The starting design is an antibody Fv that sits on a rhodanese-like domain-containing protein from Malacoplasma iowae, with both VH and VL touching the target. No experiment stands behind what follows: the structures and binding outcomes are all predictions.

Target sequence: MKNITWKSVLEKQNKDNVIVDIRDKETFDQLKINNDVINLNKDMIDNNQINLDKSKKYYIYCNRGMKSKEITEKLSKMGYDTSNIEGGYQEYIKNKK

Starting design: VH: EVKLEESGGGLVQPGGSMKLSCVASGFNFKDKDMNWVRQSPEKGLDWVAEIDEGFSIPVTHYAESVKGRFTISRDDSKNSVYLQMNNLRPEDTGIYYCTPGSMLKGYWGQGTLVTVSA VL: DVVMTQTPLSLPVSLGDQASISCRSSQSLLLDNGISILHWFLQKPGQSPKLLIYKASDRLSGVPERFSGSGSGTDFTLKISRVEAEDLGVYFCSQIFLLPPTFGGGTKLEIK

Residues are numbered sequentially along each chain, not by an antibody scheme. The VH side is rich in charge pairs: VH Glu50 meets target Arg64, VH Glu53 meets target Lys67, and VH Lys32 meets target Asp24 and Glu26. Beside them, VH Phe55 rests against target Ile45, Glu70 and Ile71. On the VL side, CDR-L1 reaches target Gln30, Leu31 and Tyr92, while CDR-L3 lies along the helix bearing target Gln90 and Ile93.

Each step changes the running best, which at first is the starting design.

## Step 1: VH positions 55 and 56

For VH F55I/S56K, the predicted effect on binding is unfavorable. In CDR-H2, Phe55 covers target Ile45, Glu70 and Ile71, and Ser56 hydrogen-bonds to Glu70. The variant has no reliable pose, so its contacts are unknown. Isoleucine offers less surface than a ring, and lysine cannot copy serine's short hydrogen bond, so either change could be responsible. Both are dropped.

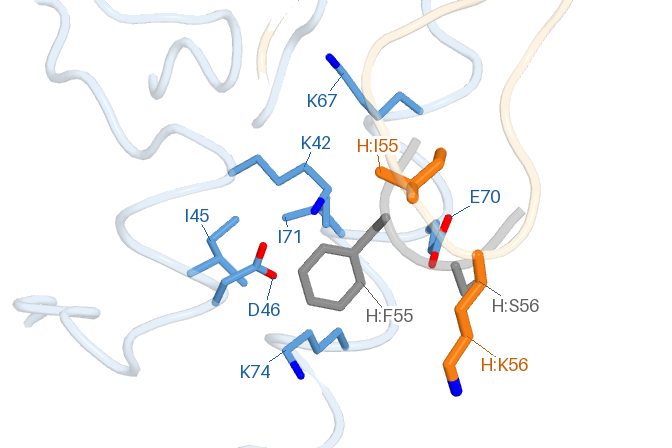
VH F55I/S56K laid onto the earlier pose near target Ile45, Glu70 and Ile71, with old side chains gray, new ones orange and target residues blue. The close-ups each come from a single predicted structure, whose polar contacts are dashed; the text goes by what most predictions agree on, which may be fewer bonds.

## Step 2: VH position 104 and VL position 33

After VH L104G/VL N33S, the binder is predicted to bind more loosely. VH Leu104 lies against target Glu26 and Gln30, and VL Asn33 hydrogen-bonds to the Gln30 backbone. The variant cannot be placed with confidence. Shortening both residues may remove support around Gln30, though their effects cannot be separated. Neither is kept.

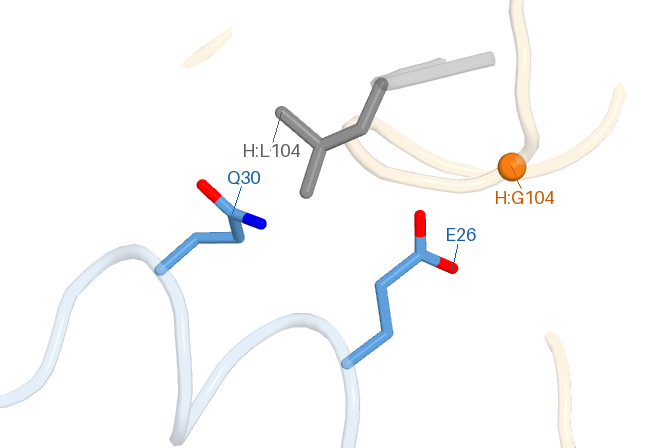
VH L104G laid onto the earlier pose, with target Glu26 and Gln30.

## Step 3: VL position 97

Were the binder to take on VL F97M, the predicted result would be an improvement in binding. In CDR-L3, methionine keeps both the backbone hydrogen bond to target Gln90 and the contact with target Ile93. A flexible chain may fit the helix better than a rigid ring, but the unchanged contacts do not explain the gain. This variant becomes the running best.

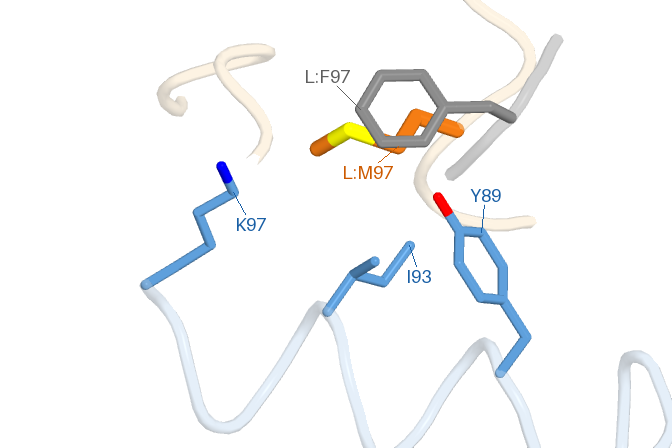
VL F97M with target Tyr89, Ile93 and Lys97.

## Step 4: VH positions 52 and 55

Against the target, the VH D52E/F55L variant is predicted to perform worse than the running best. Asp52 only grazes target Lys67, while Phe55 nestles among target Lys42, Ile45, Glu70 and Ile71. No dependable pose emerges. A second setback on replacing Phe55 suggests that the ring matters, although each came with another change. The pair is discarded.

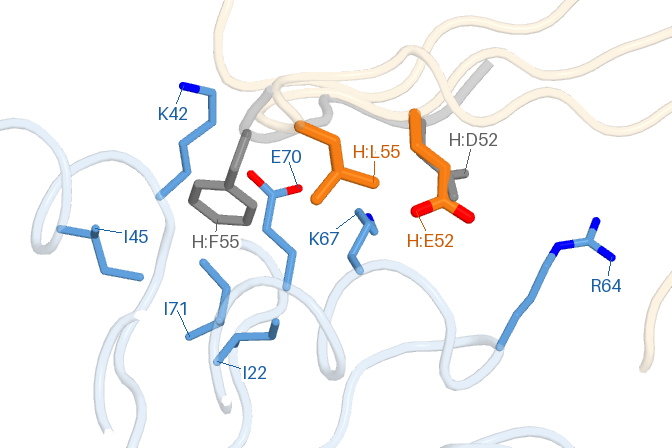
VH D52E/F55L laid onto the earlier pose, with target Lys42, Ile45, Lys67, Glu70 and Ile71.

## Step 5: VL position 32

Once VL D32N is introduced, predicted binding is neither tighter nor weaker. Asp32 in CDR-L1 hydrogen-bonds to target Tyr92 and forms a salt bridge with target Lys96. Asparagine hydrogen-bonds to both, so the charge appears dispensable. Elsewhere, VH Lys32 loses its close packing with target Asp24. The running best stands.

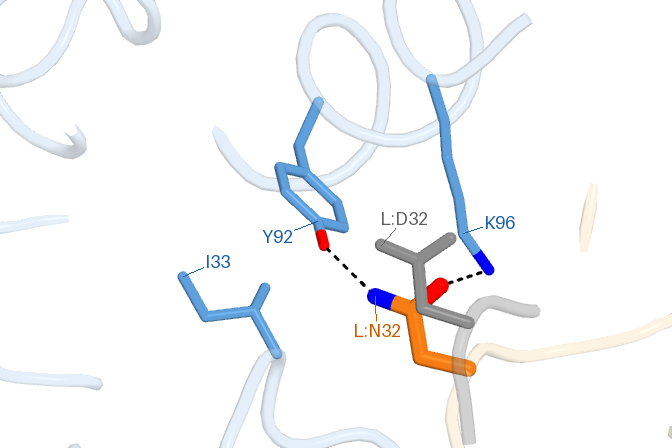
VL D32N with target Tyr92 and Lys96.

## Step 6: VH position 52 and VL position 99

The VH D52G/VL L99Q variant is built from the running best, and it is predicted to be the weaker binder. VL Gln99 keeps leucine's contacts with target Arg64 and Gln90 and adds a hydrogen bond to Arg64. VH position 52 still just brushes target Lys67, and VH Lys32 again eases away from target Asp24. Glycine may loosen CDR-H2, or glutamine may be costly to strip of water. An added hydrogen bond guarantees no gain, and the pair is dropped.

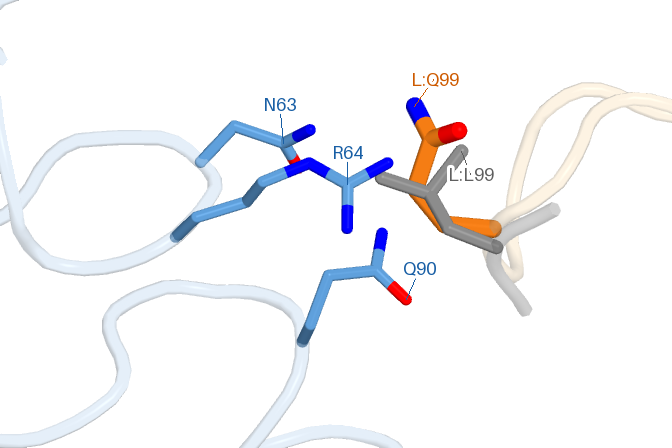
VL L99Q with target Asn63, Arg64 and Gln90.

## Step 7: VH position 28

For VH N28R, the predicted effect on binding is negligible. Asn28 in CDR-H1 scarcely reaches target Asp43, whereas arginine lies against it and forms a salt bridge. Exposed charge pairs often gain little because water already satisfies both partners, which may be the case here. Asn28 stays.

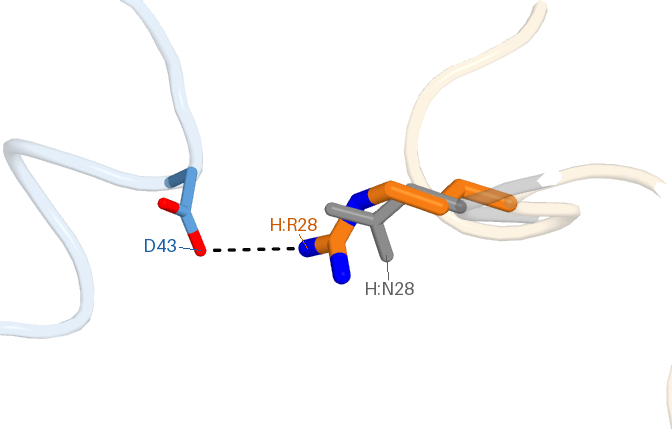
VH N28R with target Asp43.

## Step 8: VH position 105

After VH K105R, the binder is expected to bind about as before. A glancing contact between CDR-H3 and target Glu26 becomes a salt bridge, while VH Lys32 loses its packing with target Asp24. Either positive side chain seems acceptable beside this acidic patch, and Lys105 is retained.

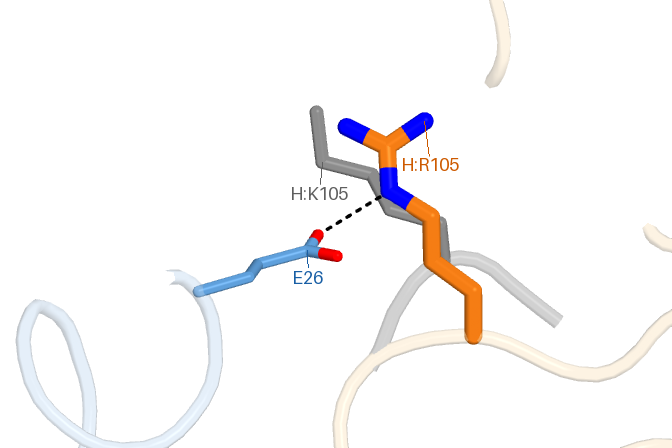
VH K105R with target Glu26.

## Step 9: VH position 53

Were the binder to take on VH E53D, the expected result would be essentially no change in binding. The shorter aspartate keeps the salt bridge to target Lys67 and the contact with target Lys42, but no longer lies along Lys67. The packing between VH Lys32 and target Asp24 also lapses. Exact length seems unimportant while the acid still reaches its partner. Glu53 remains.

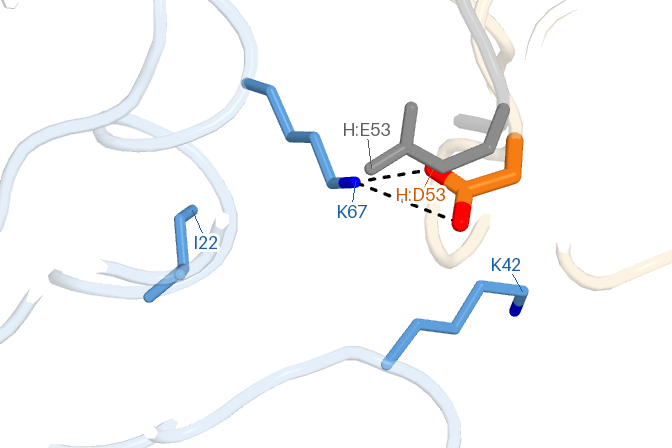
VH E53D with target Ile22, Lys42 and Lys67.

## Step 10: VL position 28

Against the target, the VL S28E variant is predicted to perform on par with the running best. Neither serine nor glutamate makes a lasting target contact from this part of CDR-L1, so the charge has no steady partner. VH Lys32 again slips from target Asp24 after a distant change, suggesting that this packing is marginal. The change is not kept.

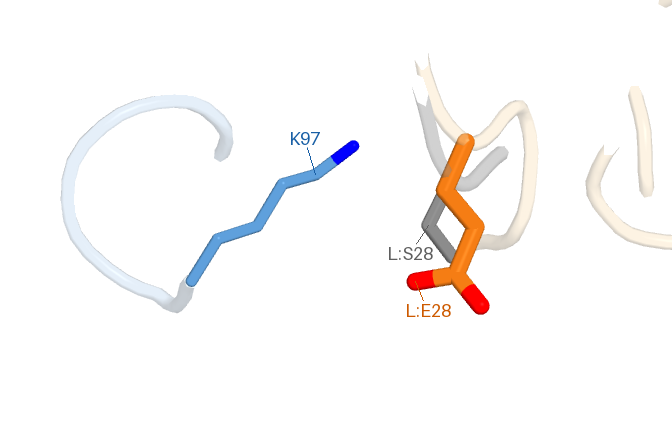
VL S28E with target Lys97.

## Step 11: VH position 101 and VL position 96

Once VH G101L/VL I96V is introduced, predicted binding is neither tighter nor weaker. Neither CDR3 position steadily touches the target, before or after. Indirectly, VH Met103 gains contact with target Tyr89, while VL Ile37 loses target Leu31 and VH Lys32 loses its packing with target Asp24. These shifts may cancel, and the running best is unchanged.

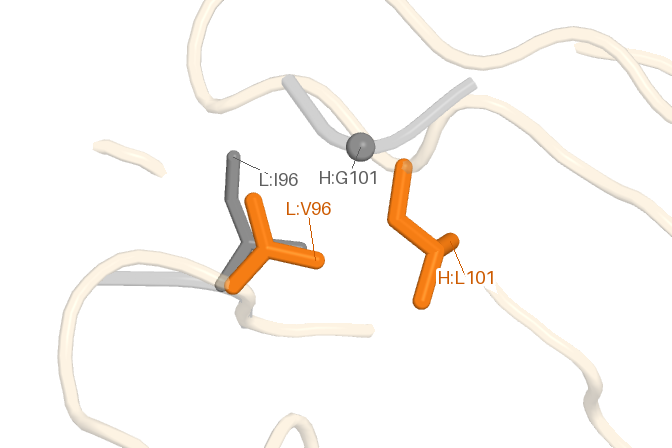
VH G101L/VL I96V with the old binder laid onto the new pose and no target residue close enough to draw.

## Step 12: VH position 53

The VH E53G variant is built from the running best, and it is predicted to be by far the weaker binder. Glycine removes the side chain that touches target Lys42 and pairs with target Lys67, and no trustworthy pose remains. Since aspartate is tolerated, the acid is probably what this site needs, although glycine may also unsettle the loop. Glu53 stays.

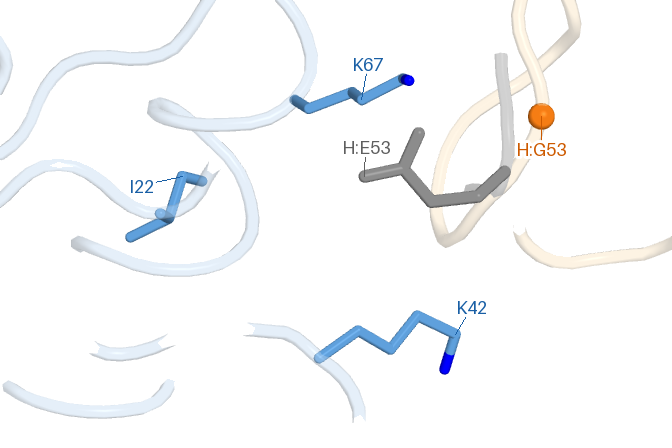
VH E53G with target Ile22, Lys42 and Lys67.

## Step 13: VH position 104

For VH L104I, the predicted effect on binding is neutral. Leucine touches target Glu26, Gln30 and Leu31, and isoleucine keeps Gln30 and Leu31 while giving up Glu26. A nonpolar side chain of this size seems sufficient, however it branches. Leu104 is retained.

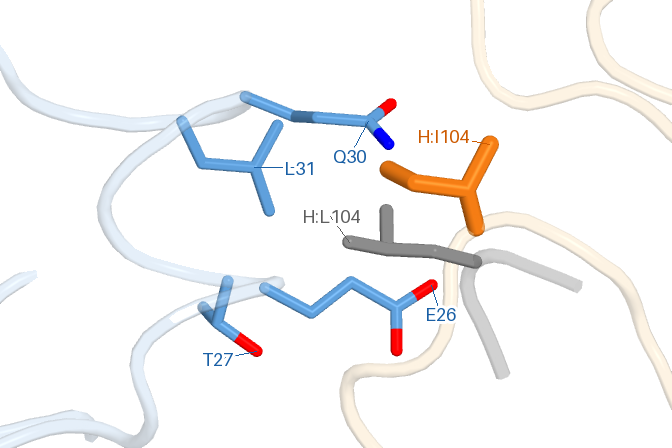
VH L104I with target Glu26, Thr27, Gln30 and Leu31.

## Step 14: VL position 98

After VL L98Y, the binder is predicted to bind more tightly. Tyrosine rests on target Ile93 as leucine does, perhaps covering it more fully. VH shifts too: Leu104 trades target Gln30 for Thr27, Lys105 settles against target Glu26, and Lys30 nears the like-charged target Lys42. VH Phe55 loses target Ile45, and VH Lys32 its packing with target Asp24. The gain may therefore not be purely local. Tyr98 joins Met97 in the running best.

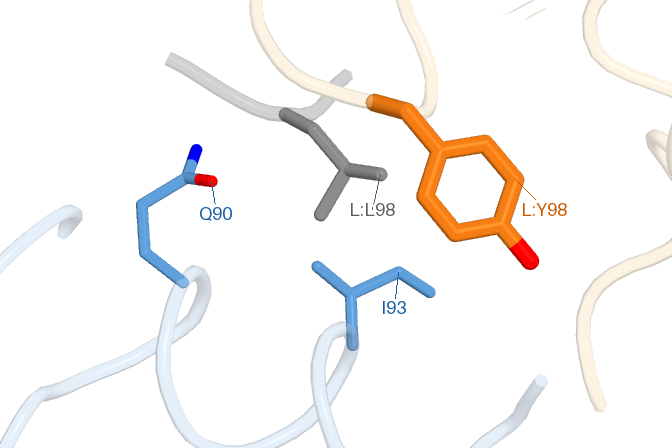
VL L98Y with target Gln90 and Ile93.

## Step 15: VL position 31

Were the binder to take on VL L31M, the predicted result would be a loss of binding. Methionine still touches the target's own Leu31. However, VL Asn33 loses its hydrogen bond to the target Gln30 backbone and its contact with target Lys32, and VH Leu104 leaves target Thr27. Leucine's compact shape may help seat CDR-L1, and it stays.

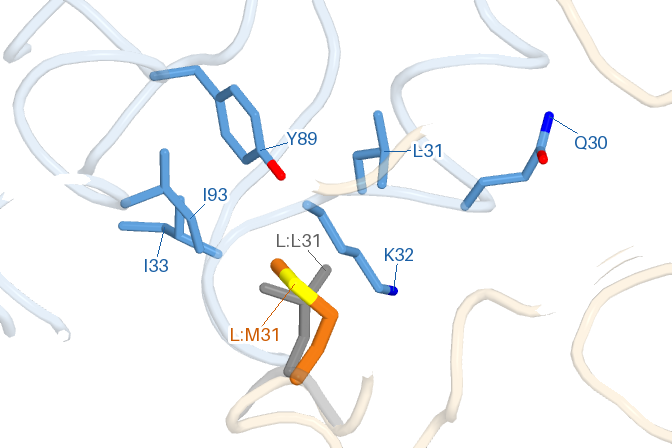
VL L31M with target Gln30, Leu31, Lys32 and Ile93.

## Step 16: VL positions 32 and 99

Against the target, the VL D32N/L99M variant is predicted to perform better than the running best. Asn32 keeps the hydrogen bond to target Tyr92 and gives up the salt bridge to target Lys96. Met99, like leucine in the current pose, only skims target Arg64 and Gln90. These contacts do not explain the gain. D32N alone was neutral, which hints at Met99 or the combination, but that was before Tyr98 arrived. Both changes are carried forward.

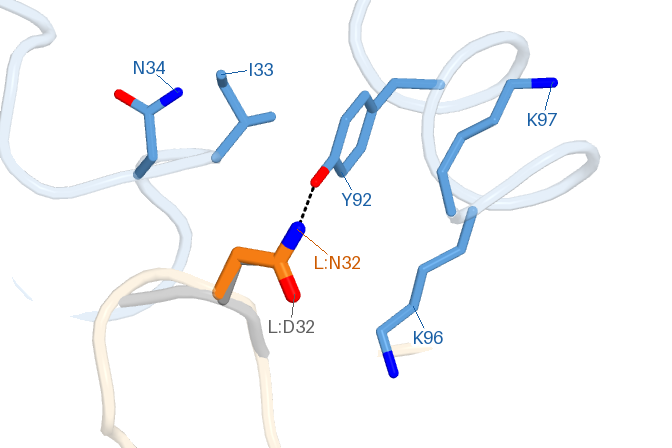
VL D32N with target Asn34, Tyr92 and Lys96.

## Step 17: VL position 37

Once VL I37Y is introduced, the binder is predicted to become much weaker. Ile37 in CDR-L1 fits against target Gln30 and Leu31, whereas the tyrosine variant yields no credible pose. The long, rigid ring is probably too bulky for a space that isoleucine already fills. Ile37 remains.

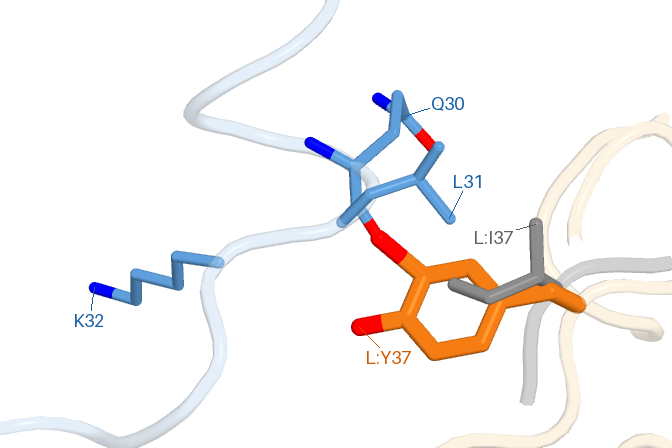
VL I37Y with target Gln30, Leu31 and Lys32.

## Step 18: VH position 101 and VL position 35

The VH G101A/VL I35F variant is built from the running best, and it is predicted to be the stronger binder. VL Ile35 only grazes target Asp29 and Gln30, while phenylalanine settles against Gln30. VH Ala101 makes no steady target contact, but its neighbor Ser102 gains a backbone hydrogen bond to Gln30. Like-charge encounters also disappear, between VH Lys30 and target Lys42 and between VH Asp31 and target Asp43 and Asp46. The ring may add surface and alanine may steady CDR-H3, but neither is tested alone. Both are kept.

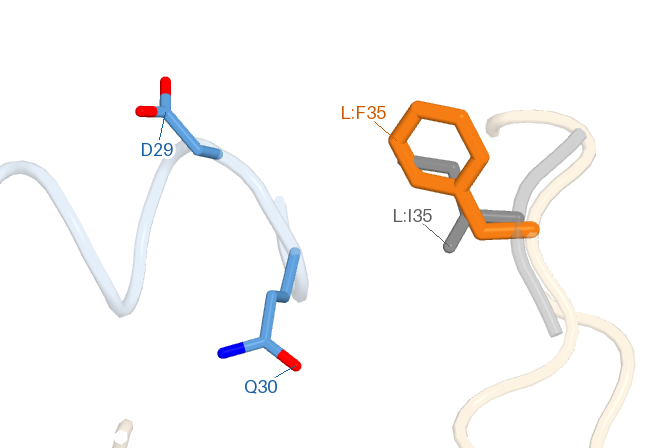
VL I35F with target Asp29 and Gln30.

## The resulting design

The best design carries VH G101A and VL D32N/I35F/F97M/L98Y/L99M. It is predicted to bind far better than the start, with a confidently modelled interface.

Final design: VH: EVKLEESGGGLVQPGGSMKLSCVASGFNFKDKDMNWVRQSPEKGLDWVAEIDEGFSIPVTHYAESVKGRFTISRDDSKNSVYLQMNNLRPEDTGIYYCTPASMLKGYWGQGTLVTVSA VL: DVVMTQTPLSLPVSLGDQASISCRSSQSLLLNNGFSILHWFLQKPGQSPKLLIYKASDRLSGVPERFSGSGSGTDFTLKISRVEAEDLGVYFCSQIMYMPPTFGGGTKLEIK

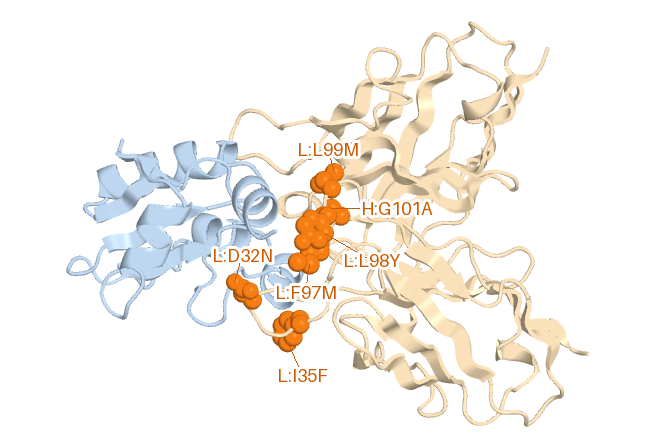
The whole final complex, with the target pale blue, the binder pale orange and side chains that differ from the start as orange spheres.

## What this target wants

Facing target Arg64 and Lys67, the predictions favor an acidic VH surface. Asp33, Glu50, Asp52 and Glu53 all form salt bridges there in the final model, and position 53 accepts either acid. Next door, they favor keeping VH Phe55 and Ser56 against the helix bearing target Glu70 and Ile71, though neither was changed alone. VH Lys32 and Lys105 answer the acidic target Asp24 and Glu26.

Around target Gln30 and Leu31, the predictions favor closely fitted nonpolar residues, namely VL Leu31, Phe35 and Ile37, with VL Asn33 bonding to the target backbone. Along target Gln90 and Ile93, they favor VL Met97 and Tyr98, with Met99 supported only as part of a pair. VL Asn32 meets target Tyr92 without needing a charge.

The predictions argue against glycine at VH 53, tyrosine at VL 37 and methionine at VL 31, and, less certainly, against losing the VH Phe55 ring or shrinking VH Leu104 and VL Asn33 together. Extra salt bridges from VH 28 or 105 bring no predicted benefit. What the predictions favor is preserving the charged VH contacts while refining the fit of the VL loops.